The target, a DUF2690 domain-containing protein from Microbispora (possibly just one domain of it), has this sequence: MRSDDIPRGGTADLPRRVSDRLCDQGRKSAQTCDGTDPVRSRCDDGAYTVASSRLWYHDGRGRATRPAGATVELRYSPRCGTNWSRVALDEGRTAPVGVLVCRGEGFDDCTETYATRNGTAYSDQLYAKDVEATAYALCCGVWPDIASAWVKG

The starting design is an 89-residue minibinder: MELPIVDIEVEGDGSIKVTSDSDKDVIKAVPFNDGQGVILVKNVSDEPAEVIIKVNGEEQVEKMDPDEILEVHIDPDGKFIVIINKPQQ

Computed backbone of the complex, before any changes:
């Protein structure tokens, strides 16, 4: 199982933000945890994948055509009651990726997209204890050769 | 009119303007700013809607059933395609 502690680009040693410390050390709620880093908040300790799907390329009519060598995961932290999106590339692959997570059924509460060229990536988290969340991911090329998937849990 | 009509206009700076002839939430959109120009669009109501997608002076009309999600992909030349991603069981 891949770790969520993969460095985010060339800034791997940045100090924790004030909001990350509140989620780590304070009461777990949307106010303290939304938009924080699941790794820096230590919410990834004991986290697990609720649902996953392969990413697929699509044709101009939206039909899945071929797999992209990438997997989107909806992650859940029982420690924090939070969810985030993670995309993992098959071993040895590098490609641009982007991820976000949304809480609830609509797009009311979504993280900003996190994007990187480093391969595996994870979004900021949302407090979603007892609430459905959806993870979205994009990968692996440029238009029209972009792959995507989403999963709920 | 039977179906709600919702306009989604993507501005030149990438911002999204959603305009509806209904006073309830029908269509919501969020940018997926991965450097690829992708927008996620969802029908959050319990009825079908007519969605007019406007990018760079071009329009495309889609009917969106409840809970349906579209991806609007905008190429570097300013053209776009619409991808309908159905949920997997």
């Amino acid at each position: 199982m891949r770790s969520d502690d993969i460095p985010r680009g060339g800034t791997a040693d940045l100090p924790r933000r004030v909001s990350d410390r509140l989620c780590d050390q304070g009461r777990k709620s949307a106010q303290t945890c939304d938009g924080t880093d699941p790794v820096r908040s230590r919410c990834d300790d004991g986290a697990y994948t609720v649902a996953s799907s392969r990413l697929w390329y699509h044709d101009g009519r939206g039909r899945a055509t071929r797999p992209a060598g990438a997997t989107v995961e909806l992650r859940y932290s029982p420690r924090c009651g939070t969810n985030w999106s993670r995309v993992a590339l098959d071993e040895g692959r590098t490609a641009p990726v982007g991820v976000l997570v949304c809480r609830g059924e609509g797009f009311d509460d979504c993280t900003e997209t996190y994007a990187t060229r480093n391969g595996t990536a994870y979004s900021d988290q949302l407090y979603a204890k007892d609430v459905e969340a959806t993870a979205y991911a994009l990968c692996c090329g440029v238009w029209p050769d972009i792959a995507s998937a989403w999963v709920k849990g | 009119m039977e179906l709600p009509i919702v306009d989604i206009e993507v501005e030149g700076d990438g911002s999204i303007k959603v305009t509806s002839d209904s006073d309830k939430d029908v269509i919501k959109a969020v940018p997926f700013n991965d450097g690829q120009g992708v927008i996620l669009v969802k029908n959050v109501s319990d009825e079908p809607a007519e969605v007019i997608i406007k990018v760079n002076g071009e329009e495309q009309v889609e009917k969106m059933d409840p809970d349906e999600i579209l991806e609007v992909h905008i190429d570097p030349d300013g053209k776009f395609i619409v991808i309908i991603n159905k949920p997997q069981q």

The site is a sheet surface carrying the target's Leu100, Tyr136, Leu138 and Trp150, flanked by loops bearing Phe107, Trp143 and Ile146. All structures and outcomes here are computed, and none comes from an experiment. Mutations are always in the binder, and each design is compared with the baseline, the best design up to that point.

## Design 1: Four strand positions

What happens if phenylalanine 32 goes to tryptophan, leucine 40 to isoleucine, isoleucine 69 to valine and glutamate 71 to leucine? The design is predicted to bind worse, and has no reliable pose. In the baseline, Phe32 lies across the target's Gly98, Leu100, Tyr136 and Leu138, while Glu71 hydrogen-bonds to the target's Ser148. Tryptophan may be too bulky, and leucine cannot make that bond, but the effects are inseparable.

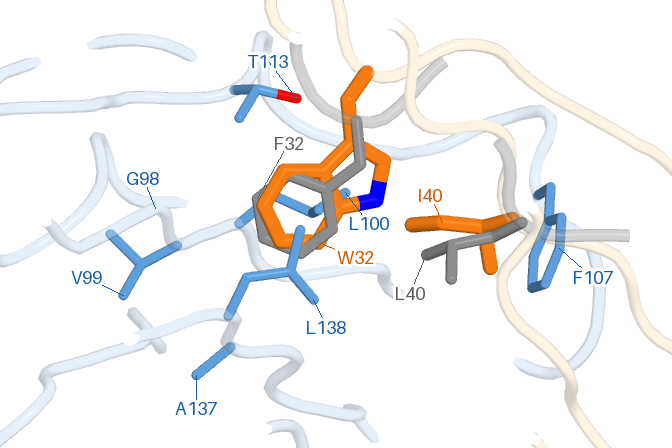
Phenylalanine 32 to tryptophan and leucine 40 to isoleucine near the target's Leu100, Phe107 and Leu138, with old side chains gray, new ones orange and target residues blue. The close-ups each come from a single predicted structure, whose polar contacts are dashed; the description keeps to bonds found in a majority of the models.

## Design 2: Positions 32, 40, 73 and 75

How about phenylalanine 32 to histidine, leucine 40 to isoleucine, histidine 73 to leucine and aspartate 75 to isoleucine? The modelled interaction gets weaker, with no settled placement. The binder's His73 and Asp75 originally touch the target's Trp143. Making them hydrophobic evidently does not offset the other changes, of which a polar ring beside the target's Leu100 is one plausible cost.

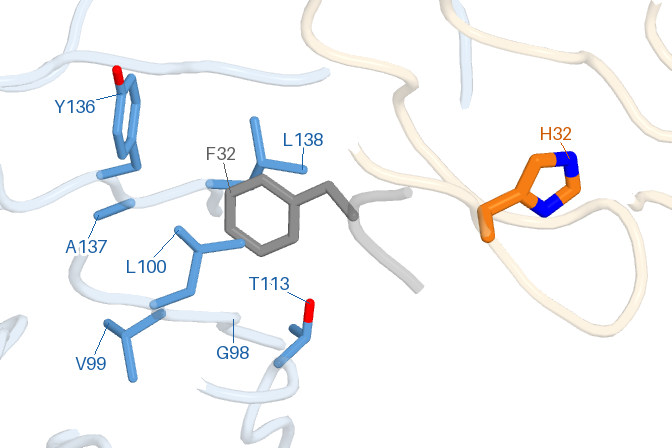
Phenylalanine 32 to histidine, laid onto the baseline's pose, by the target's Leu100, Tyr136 and Leu138.

## Design 3: Moving a ring

Does it help to change valine 30 to phenylalanine, phenylalanine 32 to leucine, aspartate 34 to glutamate and isoleucine 81 to leucine? By the model, this design is less likely to bind, and its position is uncertain. In the baseline, Val30 meets the target's Phe107, Ile81 meets its Trp143, and Asp34 only grazes the surface. Every swap keeps its general chemistry, so shape may be the trouble.

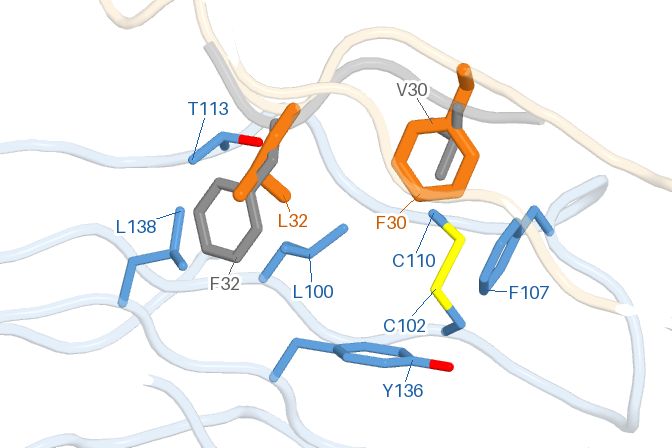
Phenylalanine 32 to leucine and valine 30 to phenylalanine near the target's Leu100, Phe107 and Tyr136.

## Design 4: Positions 69 and 84

What follows from isoleucine 69 to glutamate and isoleucine 84 to leucine? Predicted binding is about the same. Binder residue 69 trades packing on the target's Tyr136 and Trp150 for a hydrogen bond to Tyr136 and a salt bridge with Lys152, while residue 84 still only brushes the target's Gly62. The binder's Asn33 and Asn85 lose hydrogen bonds, so gains and losses may cancel. The baseline stays.

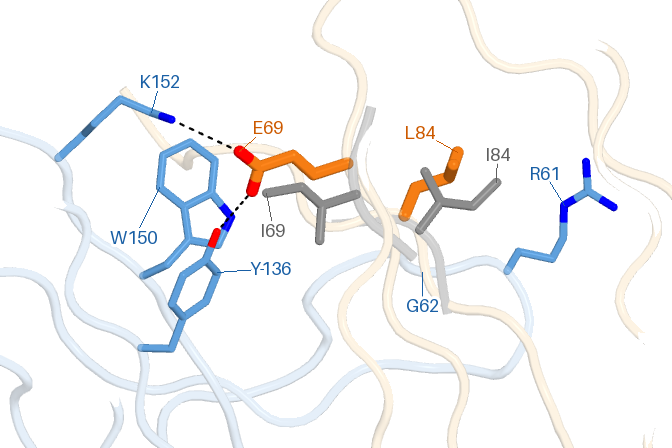
Isoleucine 69 to glutamate and isoleucine 84 to leucine with the target's Gly62, Tyr136, Trp150 and Lys152.

## Design 5: Positions 71 and 86

And glutamate 71 to tyrosine with lysine 86 to methionine? The modelled interaction is essentially unchanged, and neither mutation is kept. Tyr71 replaces the hydrogen bond to the target's Ser148 with packing on Ser148 and Leu138, apparently an even trade. Binder residue 86 stays at the fringe.

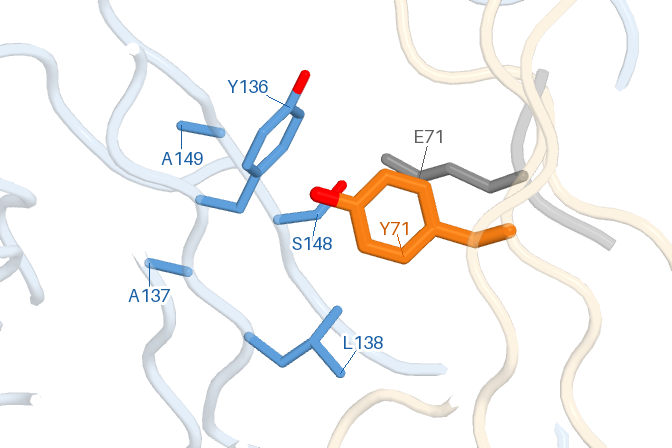
Glutamate 71 to tyrosine beside the target's Tyr136, Leu138 and Ser148.

## Design 6: Around the edges

What comes of lysine 28 to asparagine, asparagine 33 to glutamine, glutamine 36 to tyrosine and histidine 73 to tryptophan? The design is predicted to bind worse and finds no dependable pose. Removing Lys28 rules out its salt bridge with the target's Asp108. Binder positions 36 and 73 both touch the target's Ile146 in the baseline, so two larger rings might crowd that loop.

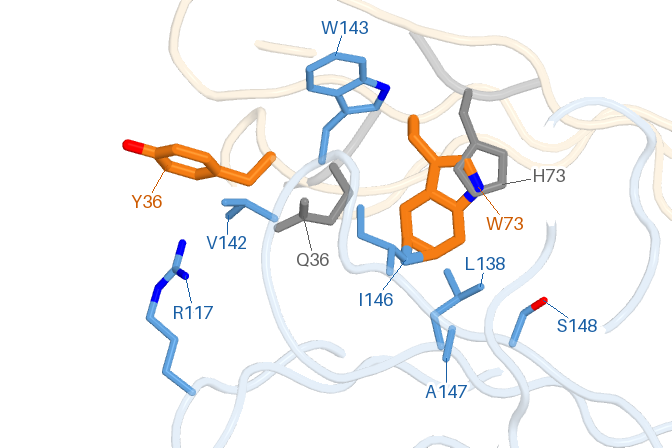
Histidine 73 to tryptophan and glutamine 36 to tyrosine near the target's Trp143 and Ile146.

## Design 7: Two smaller side chains

What is the effect of phenylalanine 32 to serine and isoleucine 69 to alanine? The modelled interaction gets much weaker, leaving the pose unresolved. Both original residues pack on the target's Tyr136, with Phe32 also covering Leu100 and Ile69 reaching Trp150. The short replacements probably leave this hydrophobic surface uncovered.

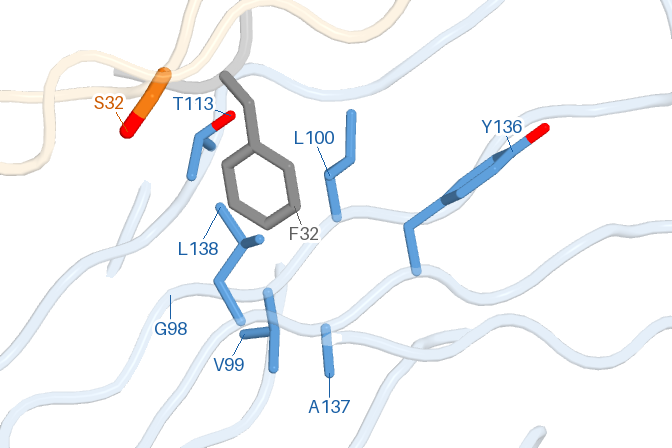
Phenylalanine 32 to serine facing the target's Leu100, Tyr136 and Leu138.

## Design 8: Charges on the strands

How does the binder fare with leucine 40 to glutamate and glutamate 71 to lysine? It is far less likely to bind, by the model, which cannot place it reliably. Leu40 normally sits against the target's Phe107 and Tyr136, where burying a charge would be expensive. Lysine also cannot accept a hydrogen bond from the target's Ser148 as glutamate can.

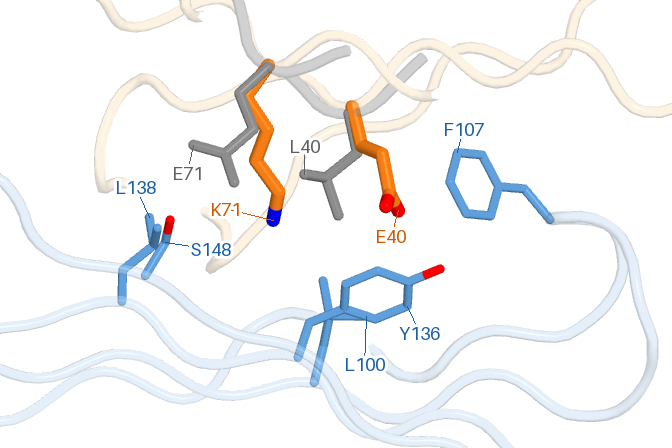
Leucine 40 to glutamate and glutamate 71 to lysine, laid onto the baseline's pose, near the target's Phe107, Tyr136 and Ser148.

## Design 9: Redistributing bulk

What about lysine 28 to leucine, phenylalanine 32 to valine, valine 38 to tryptophan and isoleucine 69 to valine? This design is predicted to bind much worse, without a clear pose. Val38 originally rests on the target's Leu138, where tryptophan may not fit. The new valines have less reach toward the target's Tyr136, and the binder's Leu28 cannot form a salt bridge.

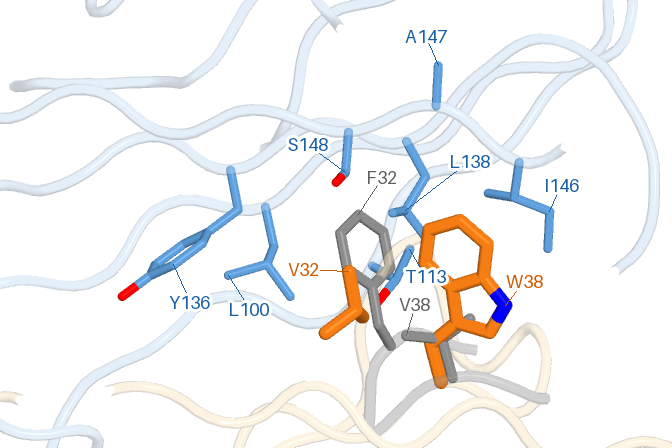
Phenylalanine 32 to valine and valine 38 to tryptophan, laid onto the baseline's pose, by the target's Leu100, Tyr136 and Leu138.

## Design 10: A strand and its loop

Now what if phenylalanine 32 goes to methionine, glycine 35 to proline, glutamine 36 to histidine and lysine 54 to threonine? The modelled interaction gets much stronger, and this becomes the baseline. Met32 covers less than phenylalanine but retains the target's Gly98, Leu100 and Tyr136. Pro35 adds contact with the target's Tyr114, His36 stays on its Ile146, and Thr54 makes no lasting contact.

The binder's Val30 also gains the target's Cys110, and Ile69 gains the target's Phe107. A flexible, unbranched methionine and a stiffer loop may let the sheet settle better, although no single mutation can be credited.

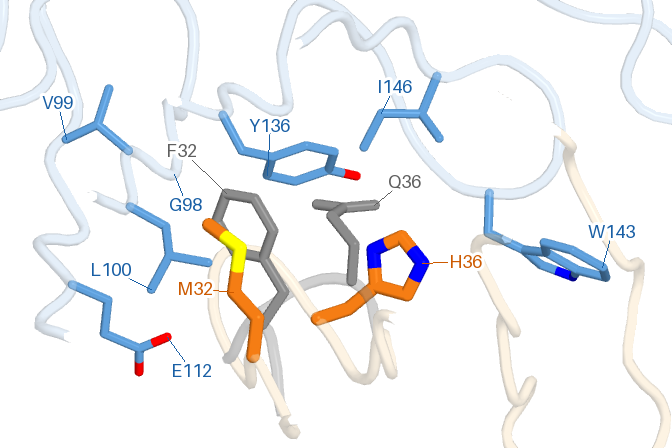
Phenylalanine 32 to methionine and glutamine 36 to histidine with the target's Leu100, Tyr136 and Ile146.

## Design 11: Positions 35, 38, 82 and 88

Where do proline 35 to aspartate, valine 38 to alanine, valine 82 to leucine and glutamine 88 to glutamate lead? The design is much less likely to bind, by the model, and has no trustworthy pose. In the baseline, Pro35 packs on the target's Tyr114 and Val38 on its Leu138, while the other two hardly reach the target. Losing proline's ring and rigidity is one possible cause.

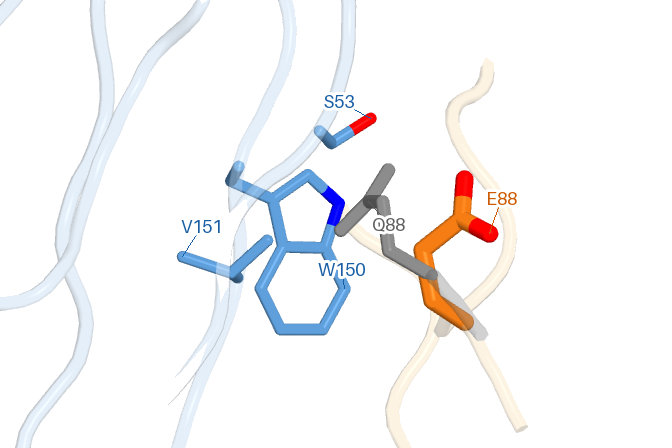
Glutamine 88 to glutamate, laid onto the baseline's pose, near the target's Ser53, Trp150 and Val151.

## Design 12: One loop residue

What does isoleucine 84 to threonine do alone? It is predicted to bind much better and becomes the baseline. Yet this loop position goes from packing on the target's Gly62 to scarcely meeting it, so local contacts do not explain the gain. Elsewhere, the binder's Val38 reaches the target's Tyr136, and Lys42 forms a salt bridge with the target's Glu132, though it also nears the like-charged Lys152. The benefit may be an indirect shift in how the binder sits.

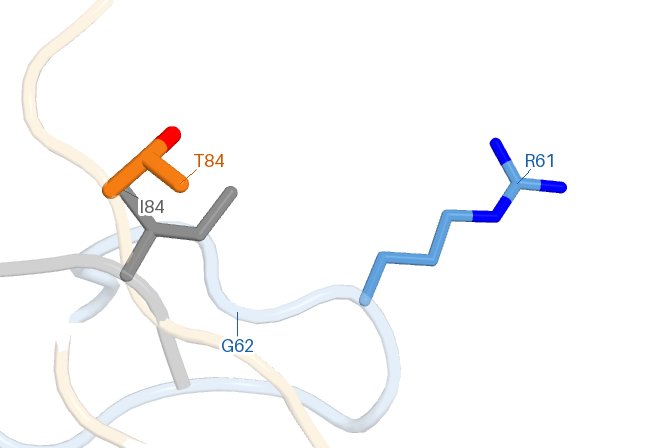
Isoleucine 84 to threonine beside the target's Arg61 and Gly62.

## Design 13: Relocating a lysine

What results from lysine 42 to alanine with glutamate 71 to lysine? The modelled interaction gets far weaker, and no firm pose emerges. Besides its salt bridge, the baseline's Lys42 bonds to the backbone of the target's Glu105 and packs on Phe107. The binder's Glu71 hydrogen-bonds to the target's Tyr136 and Ser148. Two polar anchors are probably lost together.

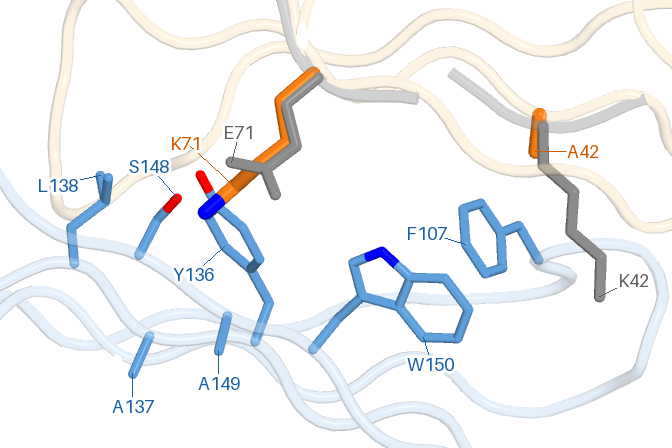
Glutamate 71 to lysine and lysine 42 to alanine, laid onto the baseline's pose, near the target's Phe107, Tyr136 and Ser148.

## Design 14: Positions 38 and 79

How do valine 38 to alanine and lysine 79 to arginine work together? The design is predicted to bind better, and both are carried forward. Ala38 gives up the target's Tyr136 but keeps Leu138. Arg79 packs on the target's Trp143, which lysine only skimmed, and its flat charged group suits an aromatic ring. The binder's Val30 and Met32 gain the target's Leu100 and Val99, respectively. Since Ala38 also appears in design 11, that setback probably owes more to its companions.

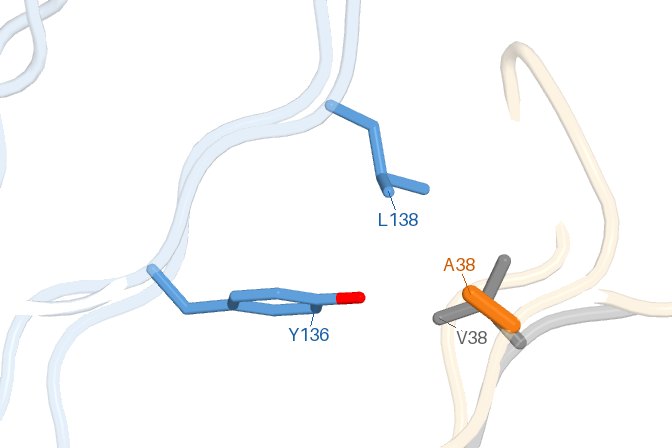
Valine 38 to alanine facing the target's Tyr136 and Leu138.

## Design 15: Positions 31, 40, 79 and 89

What happens with proline 31 to phenylalanine, leucine 40 to phenylalanine, arginine 79 to leucine and glutamine 89 to glutamate? The design is predicted to bind much worse. Phe40 gains the target's Leu138 but loses Phe107, and Leu79 keeps only a glancing contact with the target's Trp143. The binder's Phe31 contributes little contact and Glu89 no steady contact. Its Lys28 and His36 lose hydrogen bonds to the target's backbone, suggesting a disturbed fit despite a new salt bridge from Asp34 to the target's Arg117.

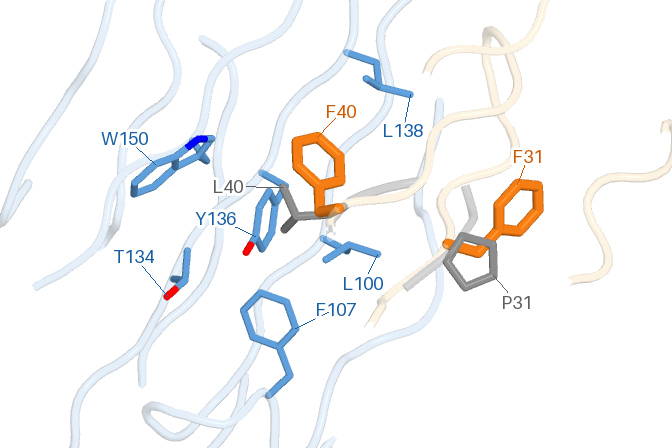
Leucine 40 to phenylalanine and proline 31 to phenylalanine near the target's Leu100, Phe107 and Tyr136.

## What the predictions favor

The best overall is design 14, with a confidently modelled interface and much better predicted binding than the start: MELPIVDIEVEGDGSIKVTSDSDKDVIKAVPMNDPHGAILVKNVSDEPAEVIITVNGEEQVEKMDPDEILEVHIDPDGRFIVITNKPQQ

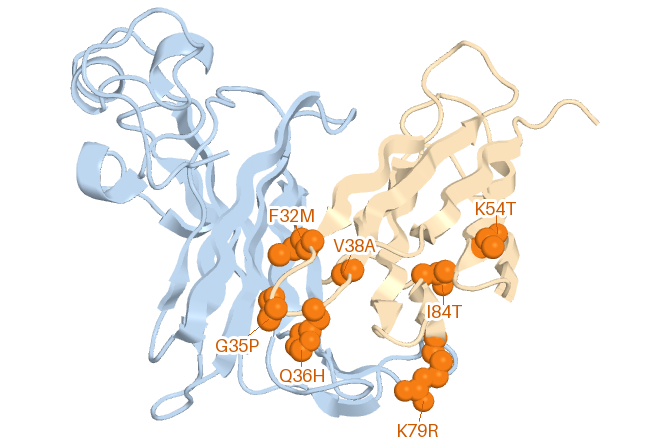
The whole final complex, with the target pale blue, the binder pale orange and side chains that differ from the start as orange spheres.

The predictions favor moderately sized hydrophobic side chains at the binder's center: Val30, Met32, Leu40 and Ile69 cover the target's Leu100, Phe107, Tyr136 and Trp150, with a small Ala38 over Leu138. Around them, the binder's Lys42 pairs with the target's Glu132, and Glu71 hydrogen-bonds to the target's Tyr136 and Ser148, although tyrosine at 71 and glutamate at 69 are tolerated in the starting design. At the rim, the binder's His36 and His73 meet the target's Ile146, while Arg79 and Ile81 rest on its Trp143. The binder's loops do best with Pro35 and Thr84, the latter being the only mutation tested alone.

The predictions disfavor designs with short side chains at binder position 32, large rings at 30, 38 or 40, an acid at 40, or lysine at 71. Each of these warnings comes from combined mutations, so it points to a likely cause without isolating it.